# Designing a minibinder against a MafI family immunity protein

The binder covers a mostly helical surface on a MafI family immunity protein from Rathayibacter, where acidic side chains lie alongside a tyrosine, a valine and arginines. It is a 93-residue minibinder that meets this surface mainly through helices 2 and 3.

Target sequence: MDKKLQALREQQLSDLLERTIGMMNPDQAQRVTDYLDHGEYALCLDQLAYELSEIDEPLPTNVIQTIVSLGTTMGLDPRSWQVLRSE

Starting binder sequence: EEARRRRRRARRRNLTPGERYAELGLEELDQQYREWIYNNPPSVGSPDVRELVQAFKRNRKKLRESDDLDEAFELIRRLERIIAELEAFAARQ

Predicted complex (target, then binder):
């Protein structure tokens, strides 16, 4: 992967994690950050969407919009975020 | 997928037999559960589905924490039954 693209993905996912880490317990957050730490950006996003789907509350619309945008750009299966409930 | 297998191999070098069995079963069953969730959107809700989901989550947590082979065996069996019930619910829709 191009170093510029890698840095962009790190920034995008780190920013998204910052906005969402308080919604997850430490074990959930660790499973997501393990992917980011190993440069597995698509798996990181997929895992994040999964861990957020286990929350019984609706998510902020801008979080879901960011997940959809990144997931589309990375070519993720849309089912990863279709389970998420928006405010 | 490749990275998930690589990480799993690294962790397995340090696990007890019970922990290894639990990790393998957890990986397979959680993937089956994710697939079911992806195919059955949260908007399709009934009390029975919610109860099965909560039961899955409770037993998944126990399996994640298990280091006992007999306990892991029983927890995996229990999770398999819960998934089968989820699949039966979806088949009735």

All structures and binding changes here are computed predictions, unconfirmed by measurement. Each candidate is made from the parent sequence, the best design so far, and compared with it. Substitutions always refer to the binder, and because they come in groups, their individual effects can only be inferred.

## Helices 2 and 3 around target Tyr50

What happens with p.Arg34Ala in helix 2 and p.Lys57Arg in helix 3?

Predicted binding is much weaker, and no reliable pose emerges. In the parent sequence, Arg34 forms a salt bridge with target Asp46, hydrogen-bonds to target Gln47 and rests against target Tyr50, while Lys57 contacts target Glu54. Alanine lacks arginine's charge and reach, a plausible cause of the loss.

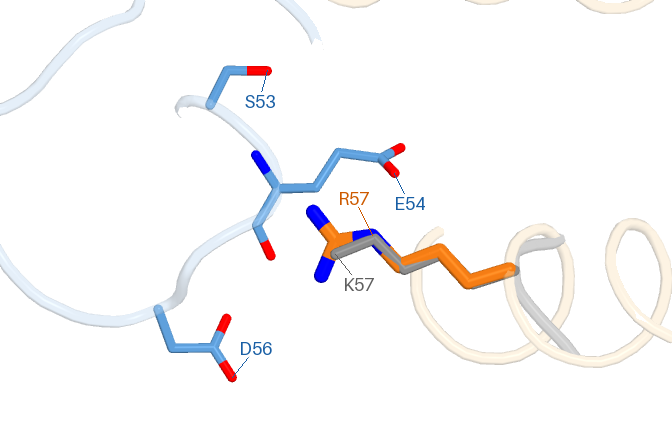
Overlaid on the parent pose, p.Lys57Arg appears with the old side chain gray, the new one orange and target Ser53, Glu54 and Asp56 blue. These views use one predicted model apiece and draw its polar contacts as dashes; the text follows the consensus of the predictions, so the two can differ.

How does helix 3 respond to p.Arg60Ile and p.Arg64Glu?

Predicted binding weakens sharply, leaving the binder's placement uncertain. Isoleucine cannot reproduce binder Arg60's hydrogen bond to target Tyr50 or its salt bridge with target Glu54. Glutamate at 64 removes a positive charge near target Arg31, but any relief appears insufficient.

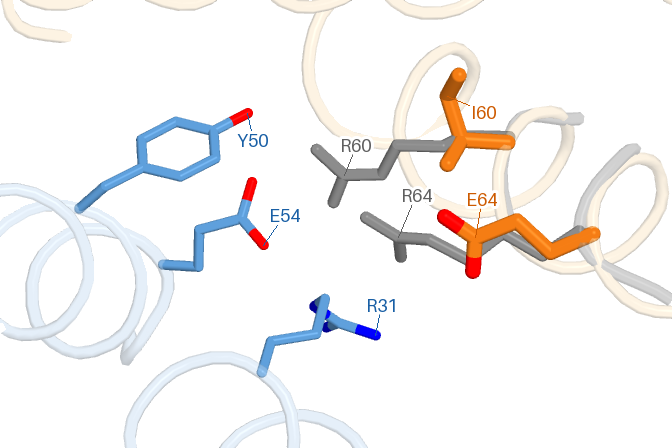
Here p.Arg60Ile and p.Arg64Glu are overlaid on the parent pose beside target Arg31, Tyr50 and Glu54.

What follows from p.Arg4Glu in helix 1 and p.Ile37Arg in helix 2?

This candidate's predicted binding is weaker. Beforehand, binder Ile37 makes a nonpolar contact with target Val83, and binder Arg4 only grazes target Tyr35. Arginine may fit poorly at 37, though the new pose is too uncertain to tell.

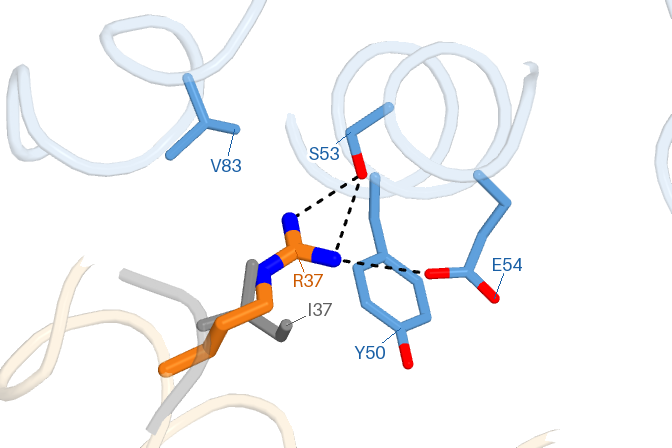
The view shows p.Ile37Arg with target Tyr50, Ser53, Glu54 and Val83.

What do p.Leu24Asp and p.Glu35Asp do in helix 2?

They weaken predicted binding. Binder position 24 has no lasting target contact in either form, but position 35 loses its salt bridge with target Arg79. Aspartate keeps the charge yet, being one carbon shorter, probably cannot span the gap.

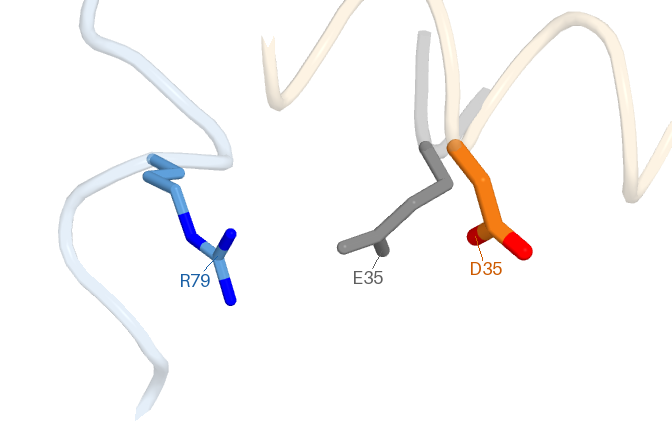
Target Arg79 is drawn with p.Glu35Asp.

How do p.Arg7Gly in helix 1 and p.Arg64Asn in helix 3 fare?

Predicted binding is far weaker, with no dependable pose. The old contacts explain little: binder Arg7 merely brushes target His38, and binder Arg64 sits near the similarly charged target Arg31. Glycine might destabilize helix 1.

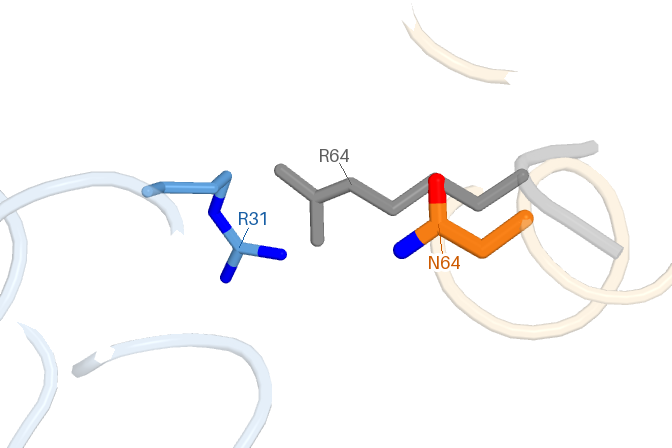
An overlay on the parent pose shows p.Arg64Asn and target Arg31.

What comes of p.Ala10Phe in helix 1 with p.Ile37Lys in helix 2?

Predicted binding is stronger, and this candidate becomes the parent sequence. In a shifted pose, binder Phe10 lies against target Tyr35, His38 and Glu40, whereas alanine had no steady partner. Position 37 trades target Val83 for hydrogen bonds to target Ser53 and a salt bridge with target Glu54, partners that suit lysine's amine. Either substitution could account for the gain.

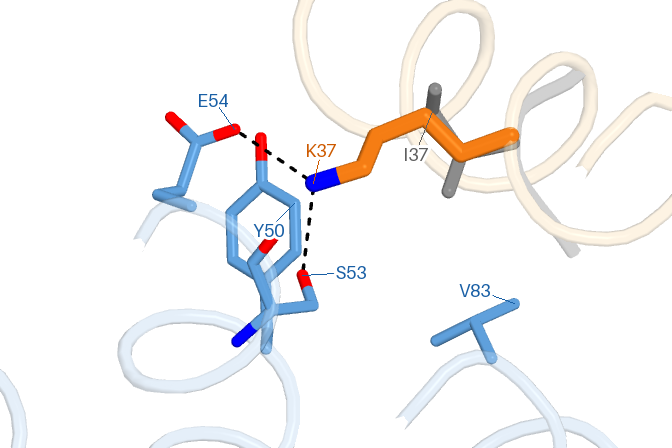
Target Tyr50, Ser53, Glu54 and Val83 accompany p.Ile37Lys.

## The surface spanning target Asp46, Glu54 and Val83

What is the effect of p.Phe10Ile, p.Arg34Asp and p.Tyr38Leu?

Much weaker binding is predicted, and the binder cannot be placed reliably. Aspartate at 34 would confront target Asp46 with a like charge. The other substitutions remove aromatic rings, including binder Tyr38's, which lies across target Arg79 and Ser80.

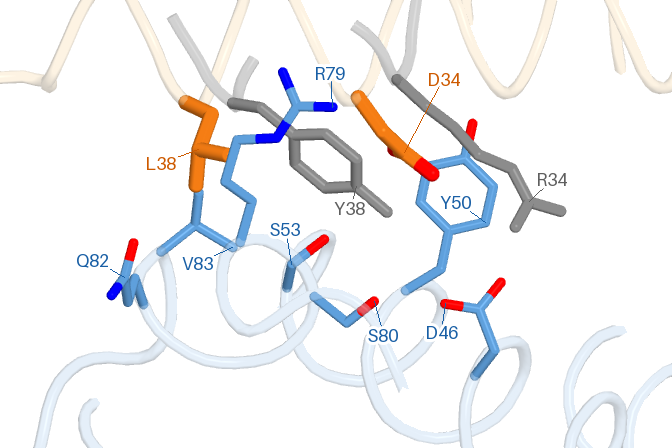
Overlaid on the parent pose, p.Arg34Asp and p.Tyr38Leu appear with target Asp46, Tyr50, Arg79 and Ser80.

What about the helix 2 neighbours p.Lys37Asn and p.Tyr38Arg?

Predicted binding becomes far weaker, without a trustworthy pose. Asparagine cannot keep binder Lys37's salt bridge with target Glu54, and arginine at 38 would replace aromatic packing with a positive charge beside target Arg79.

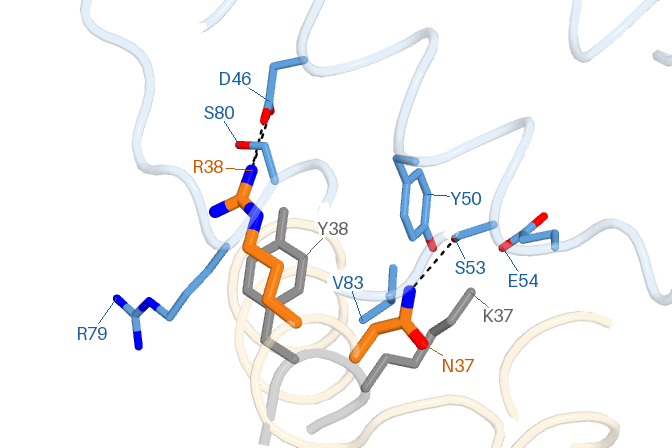
Both p.Lys37Asn and p.Tyr38Arg appear with target Ser53, Glu54, Arg79 and Ser80.

How does p.Ala3Leu in helix 1 combine with p.Arg60Lys?

The pair greatly weakens predicted binding. Binder Leu3 settles against target Ala42, Leu43 and Asp46, a patch alanine hardly reaches. Binder Lys60 keeps the hydrogen bond to target Tyr50 but loses the salt bridge with target Glu54, suggesting that arginine's broad tip serves both partners better.

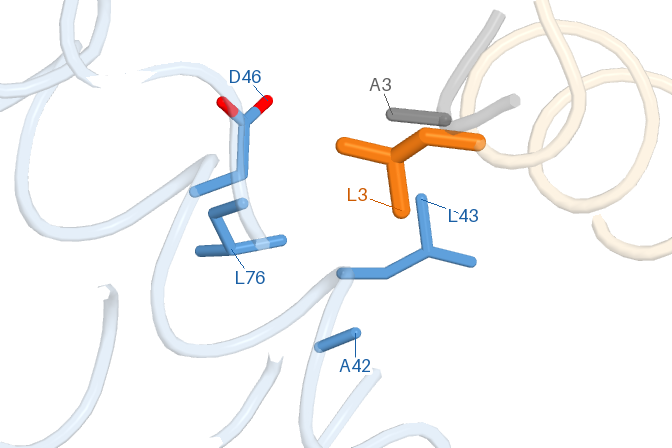
Here p.Ala3Leu is shown with target Ala42, Leu43, Asp46 and Leu76.

What results from p.Pro41Ser in helix 2 and p.Arg60Glu?

Binding is predicted to be much weaker. Position 41 loses its faint contact with target Val83, and position 60 releases target Tyr50 and Glu54, the latter probably repelling the new glutamate. The pose shifts, and binder Asp30 also leaves target Tyr50.

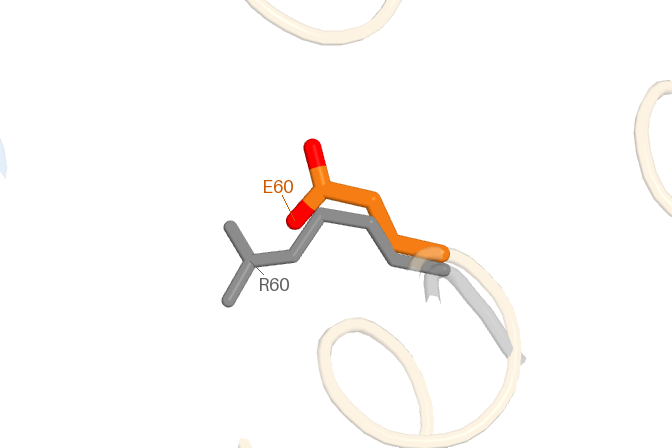
The parent binder is laid onto the new pose at p.Arg60Glu, with no target residue close enough to draw.

Where do p.Arg34Lys, p.Pro41Val and p.Lys57Arg lead?

Predicted binding strengthens, so all three enter the parent sequence. The pose shifts, with binder Lys34 retaining target Asp46 and Tyr50 but releasing Gln47. Binder Val41 nestles against target Gln82 and Val83, and binder Arg57 forms salt bridges with target Glu54 and Asp56. Since p.Lys57Arg also appears in the first candidate, p.Arg34Ala looks the likelier culprit there.

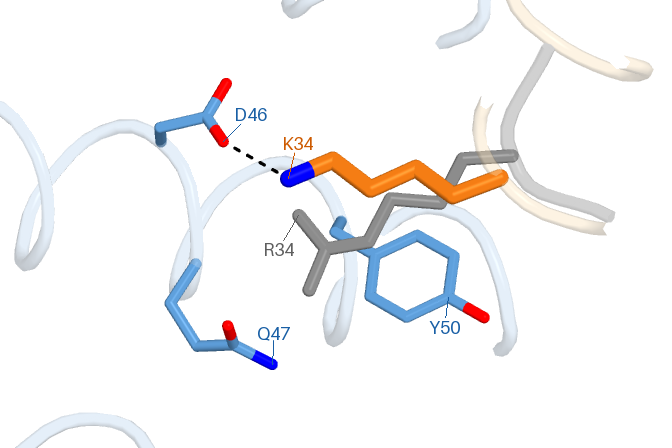
The close-up shows p.Arg34Lys with target Asp46, Gln47 and Tyr50.

## The binder's loops and the face of helix 2

What changes with the loop substitutions p.Arg13Glu and p.Gly45Asp?

Predicted binding is stronger, and both are carried forward. Neither position holds a target contact before or after, so the effect may be indirect. Elsewhere, gains include a salt bridge between binder Glu35 and target Arg79, while binder Val41 loses target Gln82.

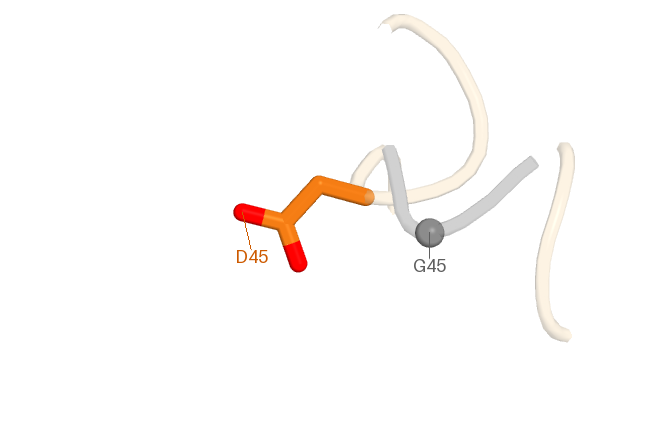
The substitution p.Gly45Asp is shown with no target residue within drawing range.

How do p.Arg11Ala in a loop, p.Tyr33Lys and p.Lys37Arg perform together?

They leave predicted binding far weaker. Binder Lys33 pairs with target Glu54 but gives up tyrosine's packing against target Tyr50. Binder Arg37 contacts target Ser53 and Val83 without lysine's salt bridge to target Glu54, which binder Arg57 also loses in the shifted pose. These losses may outweigh the gains; position 11 remains uninvolved.

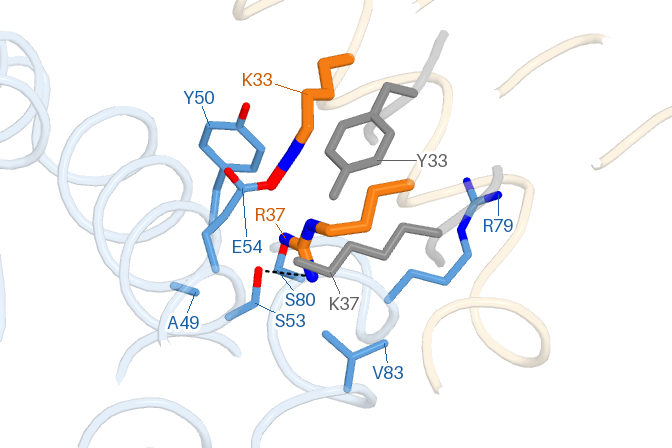
Target Tyr50, Ser53, Glu54 and Val83 appear with p.Lys37Arg and p.Tyr33Lys.

What happens with p.Arg7Glu, p.Tyr38Asn and p.Arg64Met, one in each helix?

Predicted binding weakens greatly, and the pose is unresolved. Small, polar asparagine is unlikely to cover target Arg79, Ser80 and Val83 as binder Tyr38 does. Binder Arg64's packing against target Arg31 may also matter, whereas binder Arg7 has no steady contact to lose.

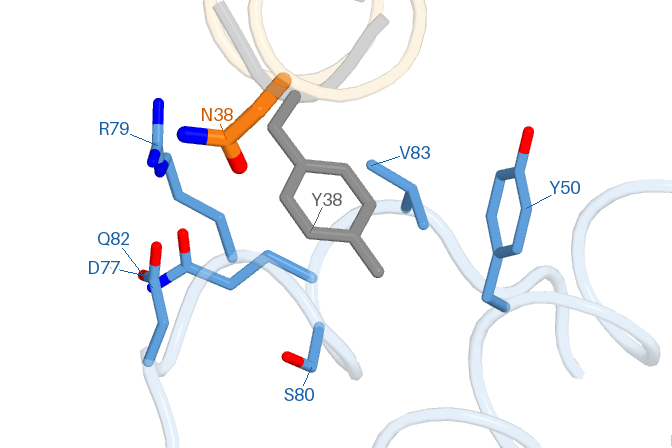
An overlay on the parent pose shows p.Tyr38Asn with target Arg79, Ser80 and Val83.

## Helix 1 and the flanks of the site

What do two methionines, p.Ala3Met and p.Asn39Met, bring?

The result is much weaker predicted binding. In a shifted pose, binder Met3 gains packing against target Ala42, Leu43 and Asp46, while position 39 loses its hydrogen bond to target Arg79. As with leucine, filling this patch appears either insufficient or disruptive.

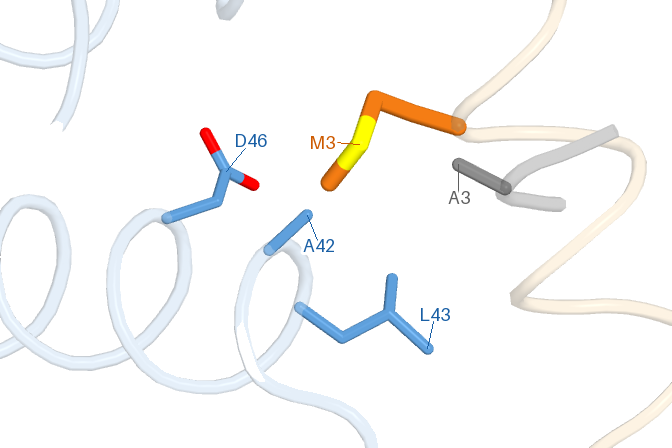
Target Ala42, Leu43 and Asp46 are drawn beside p.Ala3Met.

And p.Arg6Met in helix 1 with p.Gln54Met in helix 3?

Predicted binding is weaker. Position 6 has no lasting contact either way, but binder Gln54's hydrogen bond to target Asp56 disappears and the pose moves. Methionine's side chain cannot donate that bond, which may explain the decline.

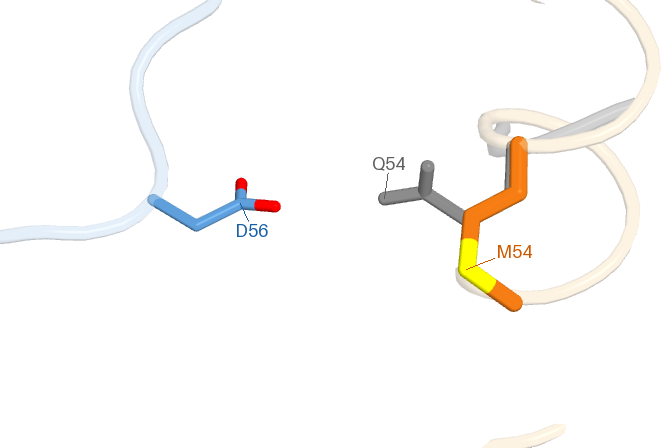
The view shows p.Gln54Met and target Asp56.

How does the binder respond to p.Arg6Lys, p.Arg7Gly and p.Arg64Tyr?

Its predicted binding is far weaker. Positions 6 and 7 make little or no contact, while binder Tyr64 leaves target Arg31 for Pro26, Asp27 and Gln30. In the altered pose, binder Arg60 exchanges target Tyr50 and Glu54 for target Asp27, probably a costly trade.

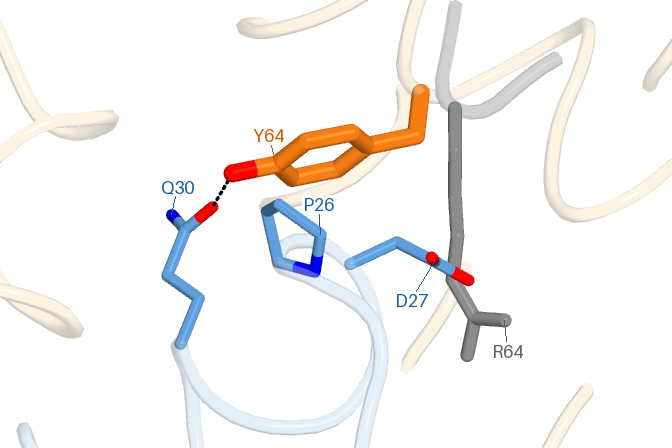
With the parent binder laid onto the new pose, p.Arg64Tyr appears beside target Pro26, Asp27 and Gln30.

What follows from p.Tyr38His and p.Arg57Asn?

Much weaker binding is predicted, with no reliable placement. Histidine offers a smaller ring than tyrosine to target Arg79, Ser80 and Val83, and neutral asparagine cannot retain salt bridges with target Glu54 and Asp56. Both may contribute.

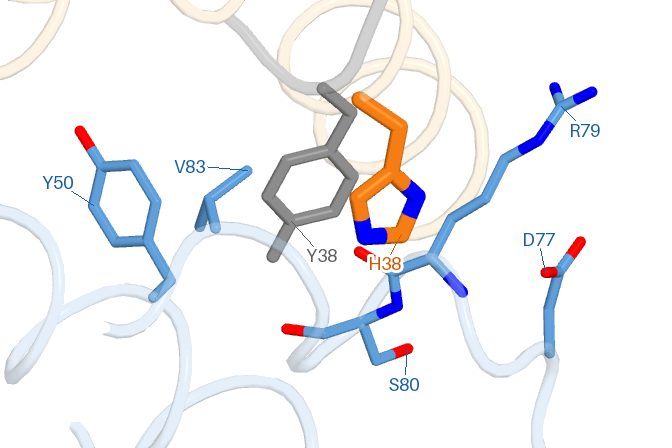
Overlaid on the parent pose, p.Tyr38His appears with target Arg79, Ser80 and Val83.

## The whole interface

The best design carries p.Ala10Phe, p.Arg13Glu, p.Arg34Lys, p.Ile37Lys, p.Pro41Val, p.Gly45Asp and p.Lys57Arg. Its predicted binding is far stronger than the starting design's, and its interface is modelled with confidence.

Final binder sequence: EEARRRRRRFRRENLTPGERYAELGLEELDQQYKEWKYNNVPSVDSPDVRELVQAFRRNRKKLRESDDLDEAFELIRRLERIIAELEAFAARQ

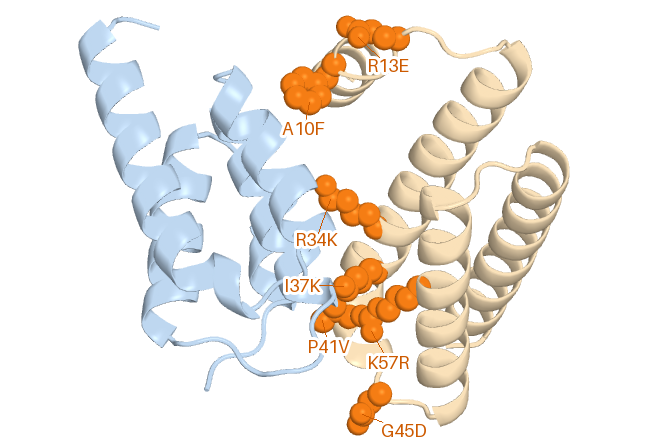
The final complex shows the target in pale blue and the binder in pale orange, with side chains that differ from the start as orange spheres.

The predictions favor long, positive binder side chains facing the target's acids: Lys34 for Asp46, Lys37 and Arg60 for Glu54, and Arg57 for Glu54 and Asp56. They also favor aromatic packing, from binder Tyr33 against target Tyr50 and binder Tyr38 across target Arg79, Ser80 and Val83. Polar support comes from binder Asp30 at target Tyr50, binder Glu35 and Asn39 at target Arg79, and binder Gln54 at target Asp56. Binder Phe10 and Val41 are retained but are not among the final design's main contacts.

The predictions disfavor removing the positive charge at binder position 34, shortening Glu35, placing arginine at 37 or enlarging Ala3. Every candidate replacing binder Tyr38, Arg60 or Arg64 has much weaker predicted binding, even though Arg64 sits beside a like charge. With no substitution tested alone, these remain inferences, but they favor preserving the central contacts over adding new ones at the rim.